# An antibody Fv against an Acinetobacter DUF2187 protein

A leucine in a short loop between two strands stood at the centre of this site on a DUF2187 domain-containing protein from Acinetobacter. In the starting design, both antibody domains, VH and VL, closed around it. All structures and changes in binding described here were computed predictions, and none was measured in a laboratory.

Target sequence: MELESTEDFLIGDTVVLDTAVLSATLKPFEGIYNVLEVYENTVCVLIELGTLTLNKKFVRHATVAELHAKRRLTEAEHAVAEVS

Starting design: VH: EVQLLESGGGLVQPGGSLRLSCAASGFLNDYDPTSWVRQAPGKGLEWVSSIIEIFGSTYYADSVKGRFTISRDNSKNTLYLQMNSLRAEDTAVYYCARAIYDDDSDNKWTIVWGQGTTVTVSS VL: QAVLTQPASLSASPGASASLTCTLRSGYNVGNLYFYWYQQKPGSPPQYLLRYLSDSSKQQGSGVPSRFSGSKDASANAGILLISGLQSEDEADYYCMILHSNVLVFGGGTKLTVL

In silico complex, binder last:
């Protein structure tokens, strides 16, 4: 998949912080998070400290490769995981 | 190890203003969630305000919205709480609390509290 | 708005166990929240004890004895602080806290008396 679809989020979705919008080196937030609540412009996710309500622009759905790795992957890491 | 020191408390009349500071003794990142929590005499802990700077987000308890402003000065490793239009019910010990990320720790996040600074609002 | 409710007081004997409850308002899922616990002695700031989401996702505070532990009672929609082997120095006020939707929510505190 070269393009991501327009993001709609549902309760129970798995997401990562989107490094296209945030720093690519934001290591404290490299986990895979579950969407607990969905609002018009925000989602509530569970992180290690508790729950945060974030603007949807800061999150995207986790890829299959990320689910297997159990963390956010870089573009280069995605390329390696797809080749296997 | 990060240590936090609050300052700027004192005696002020109702309607007055005061600025609290929370200085950190170590390097702190803009992604560390940081909060002010207060405790009125003989009462429990009450959250006042939080900032998570990397997300550009500030949050306030309903009791202080429009009167208090939380901010950071990263060059000084200092968190601020500007308190305006003070009321008697704002009398409390004010604590700062920071979540600190340590990648080398088994439990990556820890929470550090300061010792508190006392604000008394009295006519 | 999330709300945490704690009993105002609890008494227990030295050497016994105390189970401190922190009940989350209905409509919020206790299973998806880290419960933080703090101990406060007179004249001192609160001291972090531990946080608990599940047995696989928990943290003991630095220097906090293992006789302090966290759990949850899903049927009561509550976080639990268990203190085993009670000692006289465990007499203190205990607060629970959650971070919910960018807001810290505190319980009203429980005064634990060790008789």
């Amino acid at each position: 998949m070269e393009l991501e679809s327009t993001e709609d989020f549902l309760i129970g979705d798995t997401v990562v912080l989107d490094t296209a919008v945030l720093s690519a080196t934001l290591k404290p937030f490299e986990g895979i998070y579950n969407v607990l609540e969905v609002y018009e412009n925000t989602v509530c996710v569970l992180i290690e400290l508790g729950t945060l309500t974030l603007n949807k622009k800061f999150v995207r759905h986790a890829t299959v490769a990320e689910l297997h790795a159990k963390r956010r992957l870089t573009e280069a890491e995605h390329a390696v995981a797809e080749v296997s | 190890e990060v240590q936090l020191l609050e300052s700027g408390g004192g005696l002020v009349q109702p309607g007055g203003s005061l600025r609290l500071s929370c200085a950190a003794s170590g390097f702190l990142n803009d992604y560390d969630p940081t909060s002010w929590v207060r405790q009125a005499p003989g009462k429990g802990l009450e959250w006042v305000s939080s900032i998570i700077e990397i997300f550009g987000s500030t949050y306030y308890a309903d009791s202080v919205k429009g009167r208090f402003t939380i901010s950071r000065d990263n060059s000084k490793n200092t968190l601020y709480l500007q308190m305006n239009s003070l009321r008697a019910e704002d009398t409390a010990v004010y604590y700062c609390a920071r979540a600190i990320y340590d990648d080398d720790s088994d439990n990556k996040w820890t929470i550090v509290w300061g010792q508190g600074t006392t604000v008394t609002v009295s006519s | 708005q999330a709300v945490l409710t704690q009993p105002a007081s609890l008494s227990a004997s030295p050497g016994a166990s105390a189970s401190l409850t922190c009940t989350l308002r209905s409509g919020y899922n206790v299973g998806n929240l880290y419960f933080y616990w703090y101990q406060q002695k007179p004249g001192s700031p609160p001291q972090y004890l531990l946080r608990y989401l599940s047995d696989s996702s928990k943290q003991q505070g630095s220097g906090v004895p293992s006789r302090f532990s966290g759990s949850k009672d899903a049927s009561a929609n509550a976080g639990i602080l268990l203190i085993s082997g009670l000692q006289s120095e465990d007499e203190a006020d205990y607060y629970c806290m959650i971070l919910h939707s960018n807001v810290l929510v505190f319980g009203g505190g429980t005064k634990l008396t060790v008789l």

Numbering runs sequentially along each chain and follows no antibody scheme. Binder residues are marked VH or VL, and unmarked residues belong to the target, whose central leucine was Leu49. Each variant was compared with the reference, the best design up to that point.

## The rim at Pro28 and the centre at Leu49

Phenylalanine in place of VH Tyr101 left computed binding about level. In CDR-H3, the tyrosine had rested against Pro28, and the new ring kept that contact while also reaching Lys27. The two side chains differ only by a hydroxyl, which therefore seemed to contribute little. The starting design remained the reference.

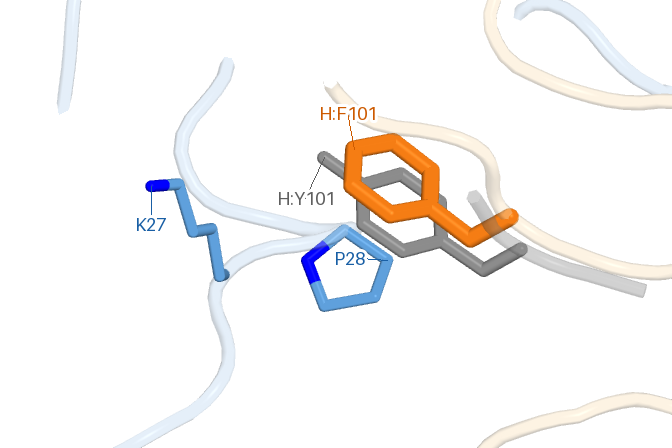
Phenylalanine in place of VH Tyr101, with the old side chain in gray, the new one in orange, and target Lys27 and Pro28 in blue. Each close-up shows one of several predicted models, with close polar atoms joined by dashes; the text counts only contacts that most of the models share.

With asparagine in place of VL Leu99, computed binding went down. This CDR-L3 leucine had lain against Leu49 and Gly50. Asparagine kept the Gly50 contact and the main-chain hydrogen bond to Thr51, but exchanged packing on Leu49 for a hydrogen bond to its backbone. Elsewhere, VH Phe55 reached Leu52. A polar amide is costly to remove from water, and it was probably a poor substitute for nonpolar cover over Leu49.

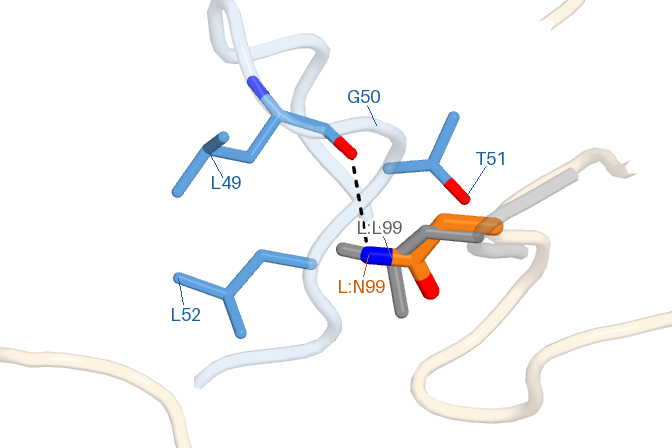
Asparagine in place of VL Leu99, beside target Leu49, Gly50, Thr51 and Leu52.

Aspartate in place of VH Tyr31 made no appreciable difference to the prediction. The CDR-H1 ring had covered Leu26, Pro28 and Phe29, whereas the short acid only grazed Leu26 and Phe29. Neighbours may have compensated: VH Asn29 met Pro28, and VH Pro33 and VH Ile54 met Phe29, although VH Phe55 lost Leu17 and Leu22. The tyrosine was retained.

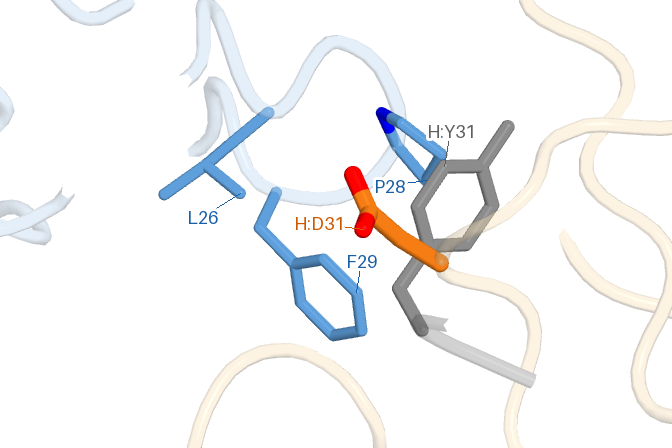
Aspartate in place of VH Tyr31, near target Leu26, Pro28 and Phe29.

## The VH loops, from periphery to centre

Isoleucine in place of VH Thr58 brought a predicted gain, and this variant became the reference. Neither side chain at this CDR-H2 position made lasting contact with the target, so the contacts did not explain the result. Both residues branch at the beta carbon, but isoleucine is larger and nonpolar, and it might have altered packing within the antibody.

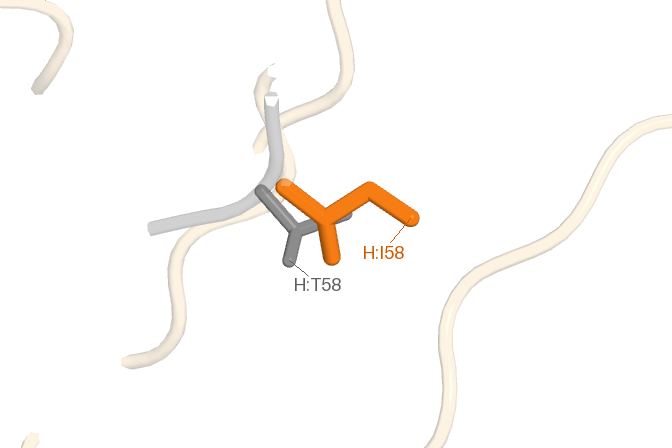
Isoleucine in place of VH Thr58, with no target residue near enough to be shown.

The variant with tyrosine in place of VH Trp109 scored below the new reference. From CDR-H3, the broad indole had spanned Pro28 and Phe29 in one target loop and Glu48 and Leu49 in another. Tyrosine no longer reached Phe29, and VH Ile111 also lost contact with Leu49. The smaller ring apparently filled the space between these loops less completely, and tryptophan stayed.

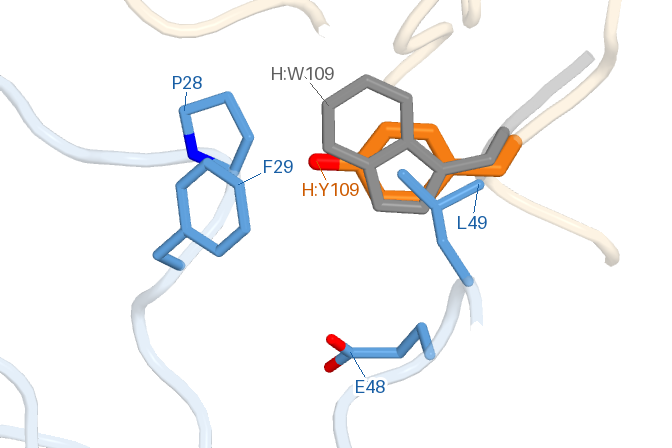
Tyrosine in place of VH Trp109, among target Pro28, Phe29, Glu48 and Leu49.

## The VL loops around Thr51

Lysine in place of VL Ser101 came out about even in the prediction and was not carried forward. Both residues bonded to Thr51 through the CDR-L3 backbone. Serine's hydrogen bond to Thr53 disappeared, while lysine formed a salt bridge with Glu37, hydrogen-bonded to Tyr39 and lay against Cys44. The cost of desolvating and ordering a long, charged side chain may have cancelled the value of these additions.

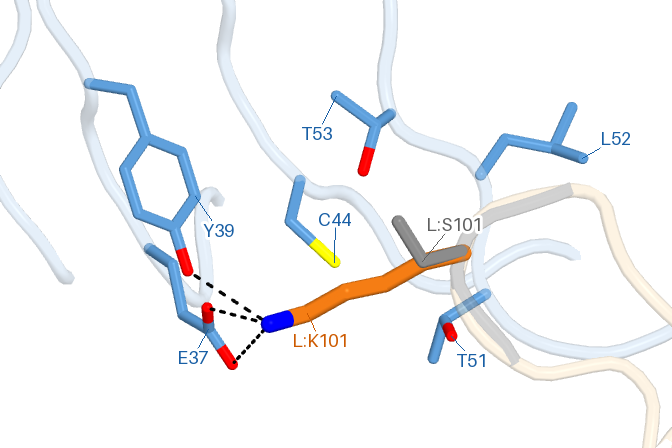
Lysine in place of VL Ser101, with target Glu37, Tyr39, Cys44, Thr51 and Thr53.

Glutamate in place of VL Leu33 produced a large predicted gain. The old and new CDR-L1 residues both merely brushed Thr51, while the adjacent VL Tyr34 gave up Leu46 and gained Leu49. Better cover of the central leucine might have helped, as might a charged side chain where water could reach it, but the contacts did not clearly account for so large an effect. The reference now carried both VH Ile58 and VL Glu33.

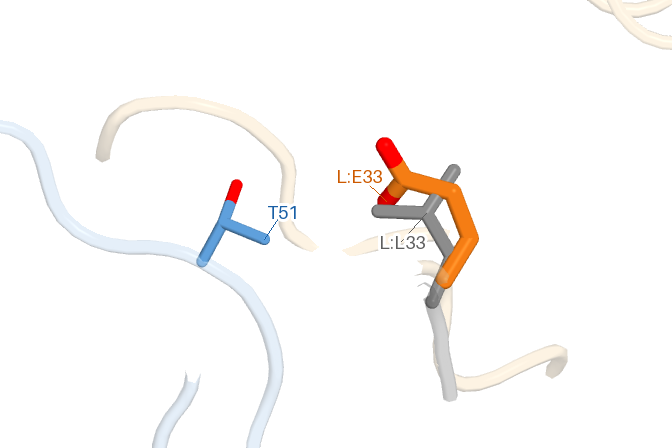
Glutamate in place of VL Leu33, next to target Thr51.

## The nonpolar patch and the strand beside it

When glycine stood in place of VH Phe55, the design came out behind in the prediction. The CDR-H2 ring had sat on a nonpolar patch made of Leu17, Leu22, Leu54 and Phe58, while glycine only skimmed Thr53 and Leu54. Surrounding contacts rearranged: VH Ile52 reached Leu52, VH Ile54 moved from Leu26 to Leu17 and Phe29, and VH Tyr31 lost Pro28 and Phe29. Removing the side chain probably left the patch poorly covered and may have loosened the loop.

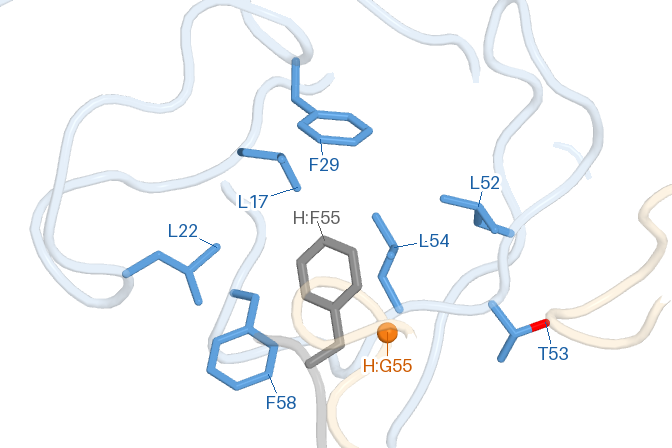
Glycine in place of VH Phe55, facing target Leu17, Leu22, Thr53, Leu54 and Phe58.

Computed binding went down sharply with phenylalanine in place of VL Asn102. The CDR-L3 asparagine had paired its backbone with that of Thr51, nestled against Leu52 and Thr53, and hydrogen-bonded to the Thr53 backbone. Phenylalanine kept only the Leu52 contact. VL His100 gained a hydrogen bond to Thr51, but VL Tyr34 and VL Tyr36 both lost their packing on Leu49. An exposed strand backbone needs polar partners, which a phenyl ring cannot supply, and its bulk may also have disturbed the centre of the site.

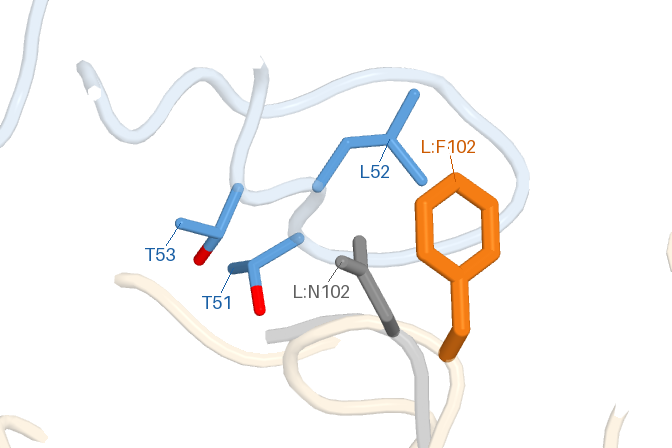
Phenylalanine in place of VL Asn102, along target Thr51, Leu52 and Thr53.

## CDR-H3 and CDR-L3 on either side of the central loop

Tyrosine in place of VH Asn107 gave neither a predicted gain nor a loss. The CDR-H3 asparagine had no persistent target contact, and the larger ring made only glancing contact with Glu48. The position seemed too peripheral for the added surface to matter, and the reference stood.

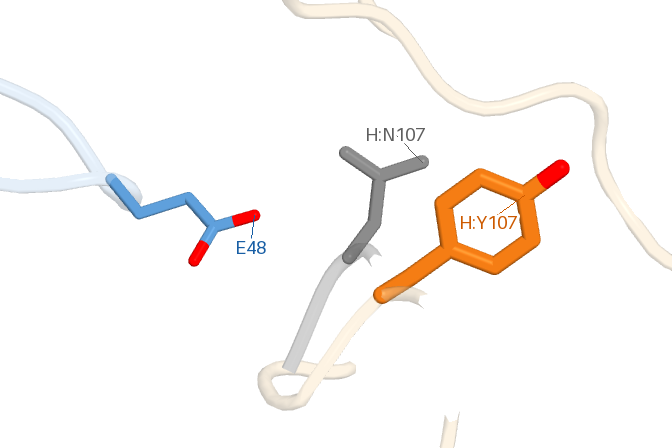
Tyrosine in place of VH Asn107, near target Glu48.

Alanine in place of VL Asn102 scored far below the reference. It preserved the backbone pairing with Thr51, and VL His100 again bonded to that residue, but the packing on Leu52 and Thr53 and the bond to the Thr53 backbone were gone. Since a small and a large replacement both fared badly, crowding alone was an unlikely explanation. Their shared loss of the hold on Thr53 pointed to the asparagine amide as the important feature.

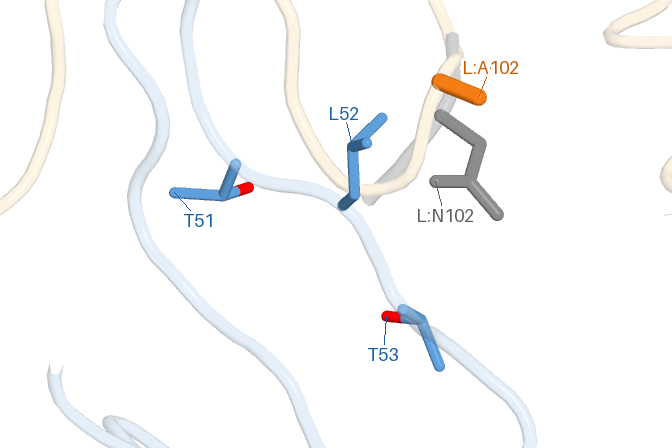
Alanine in place of VL Asn102, along target Thr51, Leu52 and Thr53.

A predicted loss followed from arginine in place of VH Tyr101. Arginine still lay against Pro28 and added hydrogen bonds to the backbones of Lys27 and Pro28, but the salt bridge between VH Asp103 and Lys27 was lost. The new positive charge may have repelled the lysine or competed for the aspartate. That reading also fitted the earlier tolerance of uncharged phenylalanine.

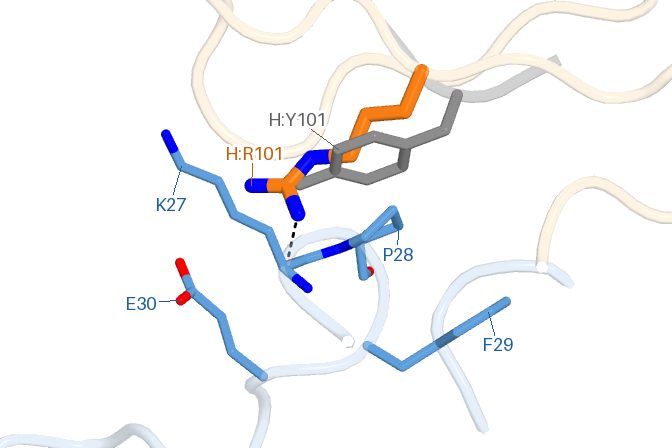
Arginine in place of VH Tyr101, beside target Lys27, Pro28, Phe29 and Glu30.

With leucine in place of VL His100, the design came out far behind in the prediction. Each residue made only marginal contact with Thr51, so direct contacts offered no explanation. The histidine sat between CDR-L3 residues that bonded to the target strand, and it might have helped hold their backbone in shape.

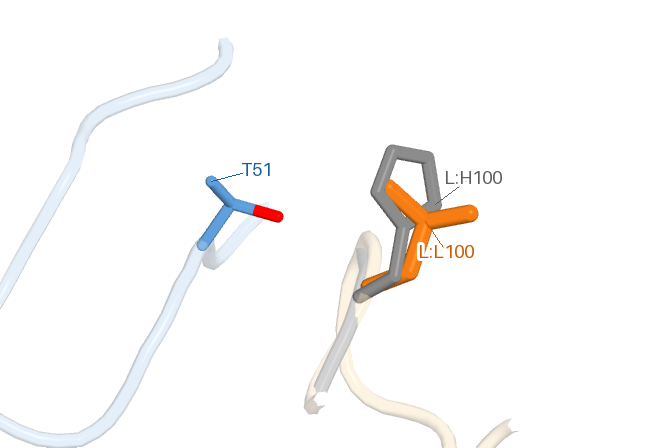
Leucine in place of VL His100, next to target Thr51.

Alanine in place of VH Lys108 caused a large predicted loss. The CDR-H3 lysine had only just reached Glu48, and alanine had no stable contact at all. That small difference did not explain the size of the drop. Longer-range attraction to the acidic Glu48, or support for a loop rich in aspartates, remained possible reasons.

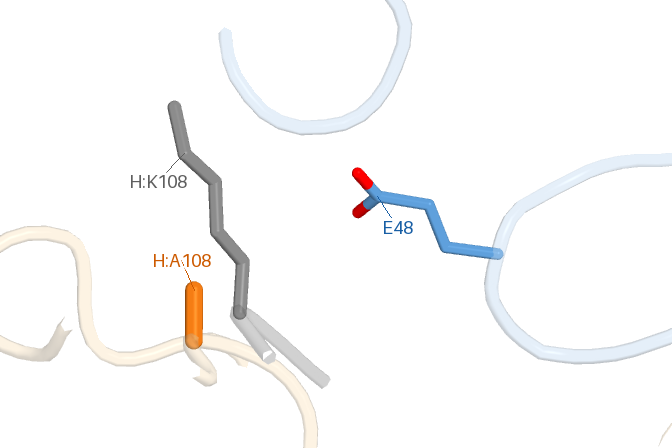
Alanine in place of VH Lys108, near target Glu48.

## CDR-H2 over Leu54

Leucine in place of VH Phe55 left computed binding essentially unchanged and was not adopted. It held on to Leu54 but no longer reached Leu17, Leu22 or Phe58, while VH Ile54 took over the Phe29 contact from VH Tyr31. Set beside the glycine variant, this suggested that the position needed some nonpolar bulk, though not the full reach of an aromatic ring.

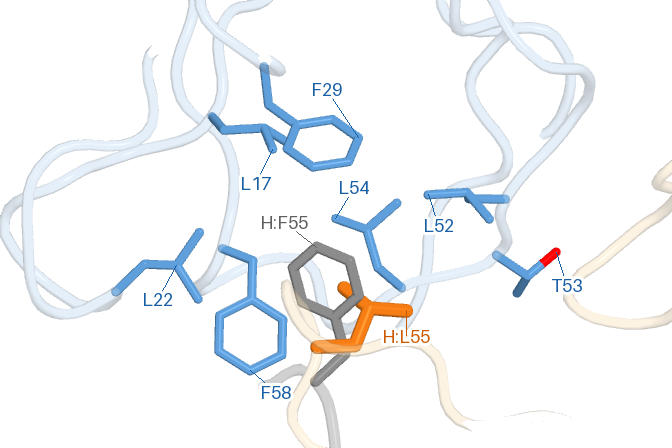
Leucine in place of VH Phe55, facing target Leu17, Leu22, Phe29, Leu54 and Phe58.

## The interface as a whole

The best design combined isoleucine in place of VH Thr58 with glutamate in place of VL Leu33. It scored far above the starting design, and its interface was predicted with confidence.

Final design: VH: EVQLLESGGGLVQPGGSLRLSCAASGFLNDYDPTSWVRQAPGKGLEWVSSIIEIFGSIYYADSVKGRFTISRDNSKNTLYLQMNSLRAEDTAVYYCARAIYDDDSDNKWTIVWGQGTTVTVSS VL: QAVLTQPASLSASPGASASLTCTLRSGYNVGNEYFYWYQQKPGSPPQYLLRYLSDSSKQQGSGVPSRFSGSKDASANAGILLISGLQSEDEADYYCMILHSNVLVFGGGTKLTVL

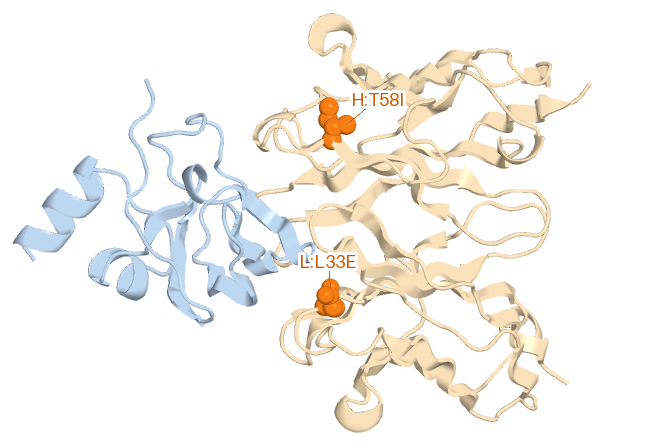
The whole final complex, with the target in pale blue, the binder in pale orange, and VH Ile58 and VL Glu33 as orange spheres.

The predictions favored a nonpolar enclosure for Leu49, including leucine at VL 99 and a broad tryptophan at VH 109 that also reached Pro28 and Phe29. Along Thr51 to Thr53 they favored backbone pairing by CDR-L3, with the amide of VL Asn102 bonded to the strand. A sizeable hydrophobic residue, phenylalanine or leucine, suited VH 55. An uncharged ring suited VH 101, beside the salt bridge from VH Asp103 to Lys27.

Positions with little direct contact mattered too: the predictions preferred isoleucine at VH 58, glutamate at VL 33, histidine at VL 100 and lysine at VH 108. By contrast, VH 31, VH 107 and VL 101 each tolerated the one replacement tried. The changes to avoid, as modelled, were a polar amide at VL 99, a smaller ring at VH 109, glycine at VH 55, positive charge at VH 101, and nonpolar substitutes for VL His100, VL Asn102 or VH Lys108. New hydrogen bonds or salt bridges did not raise computed binding when they came at the expense of existing contacts.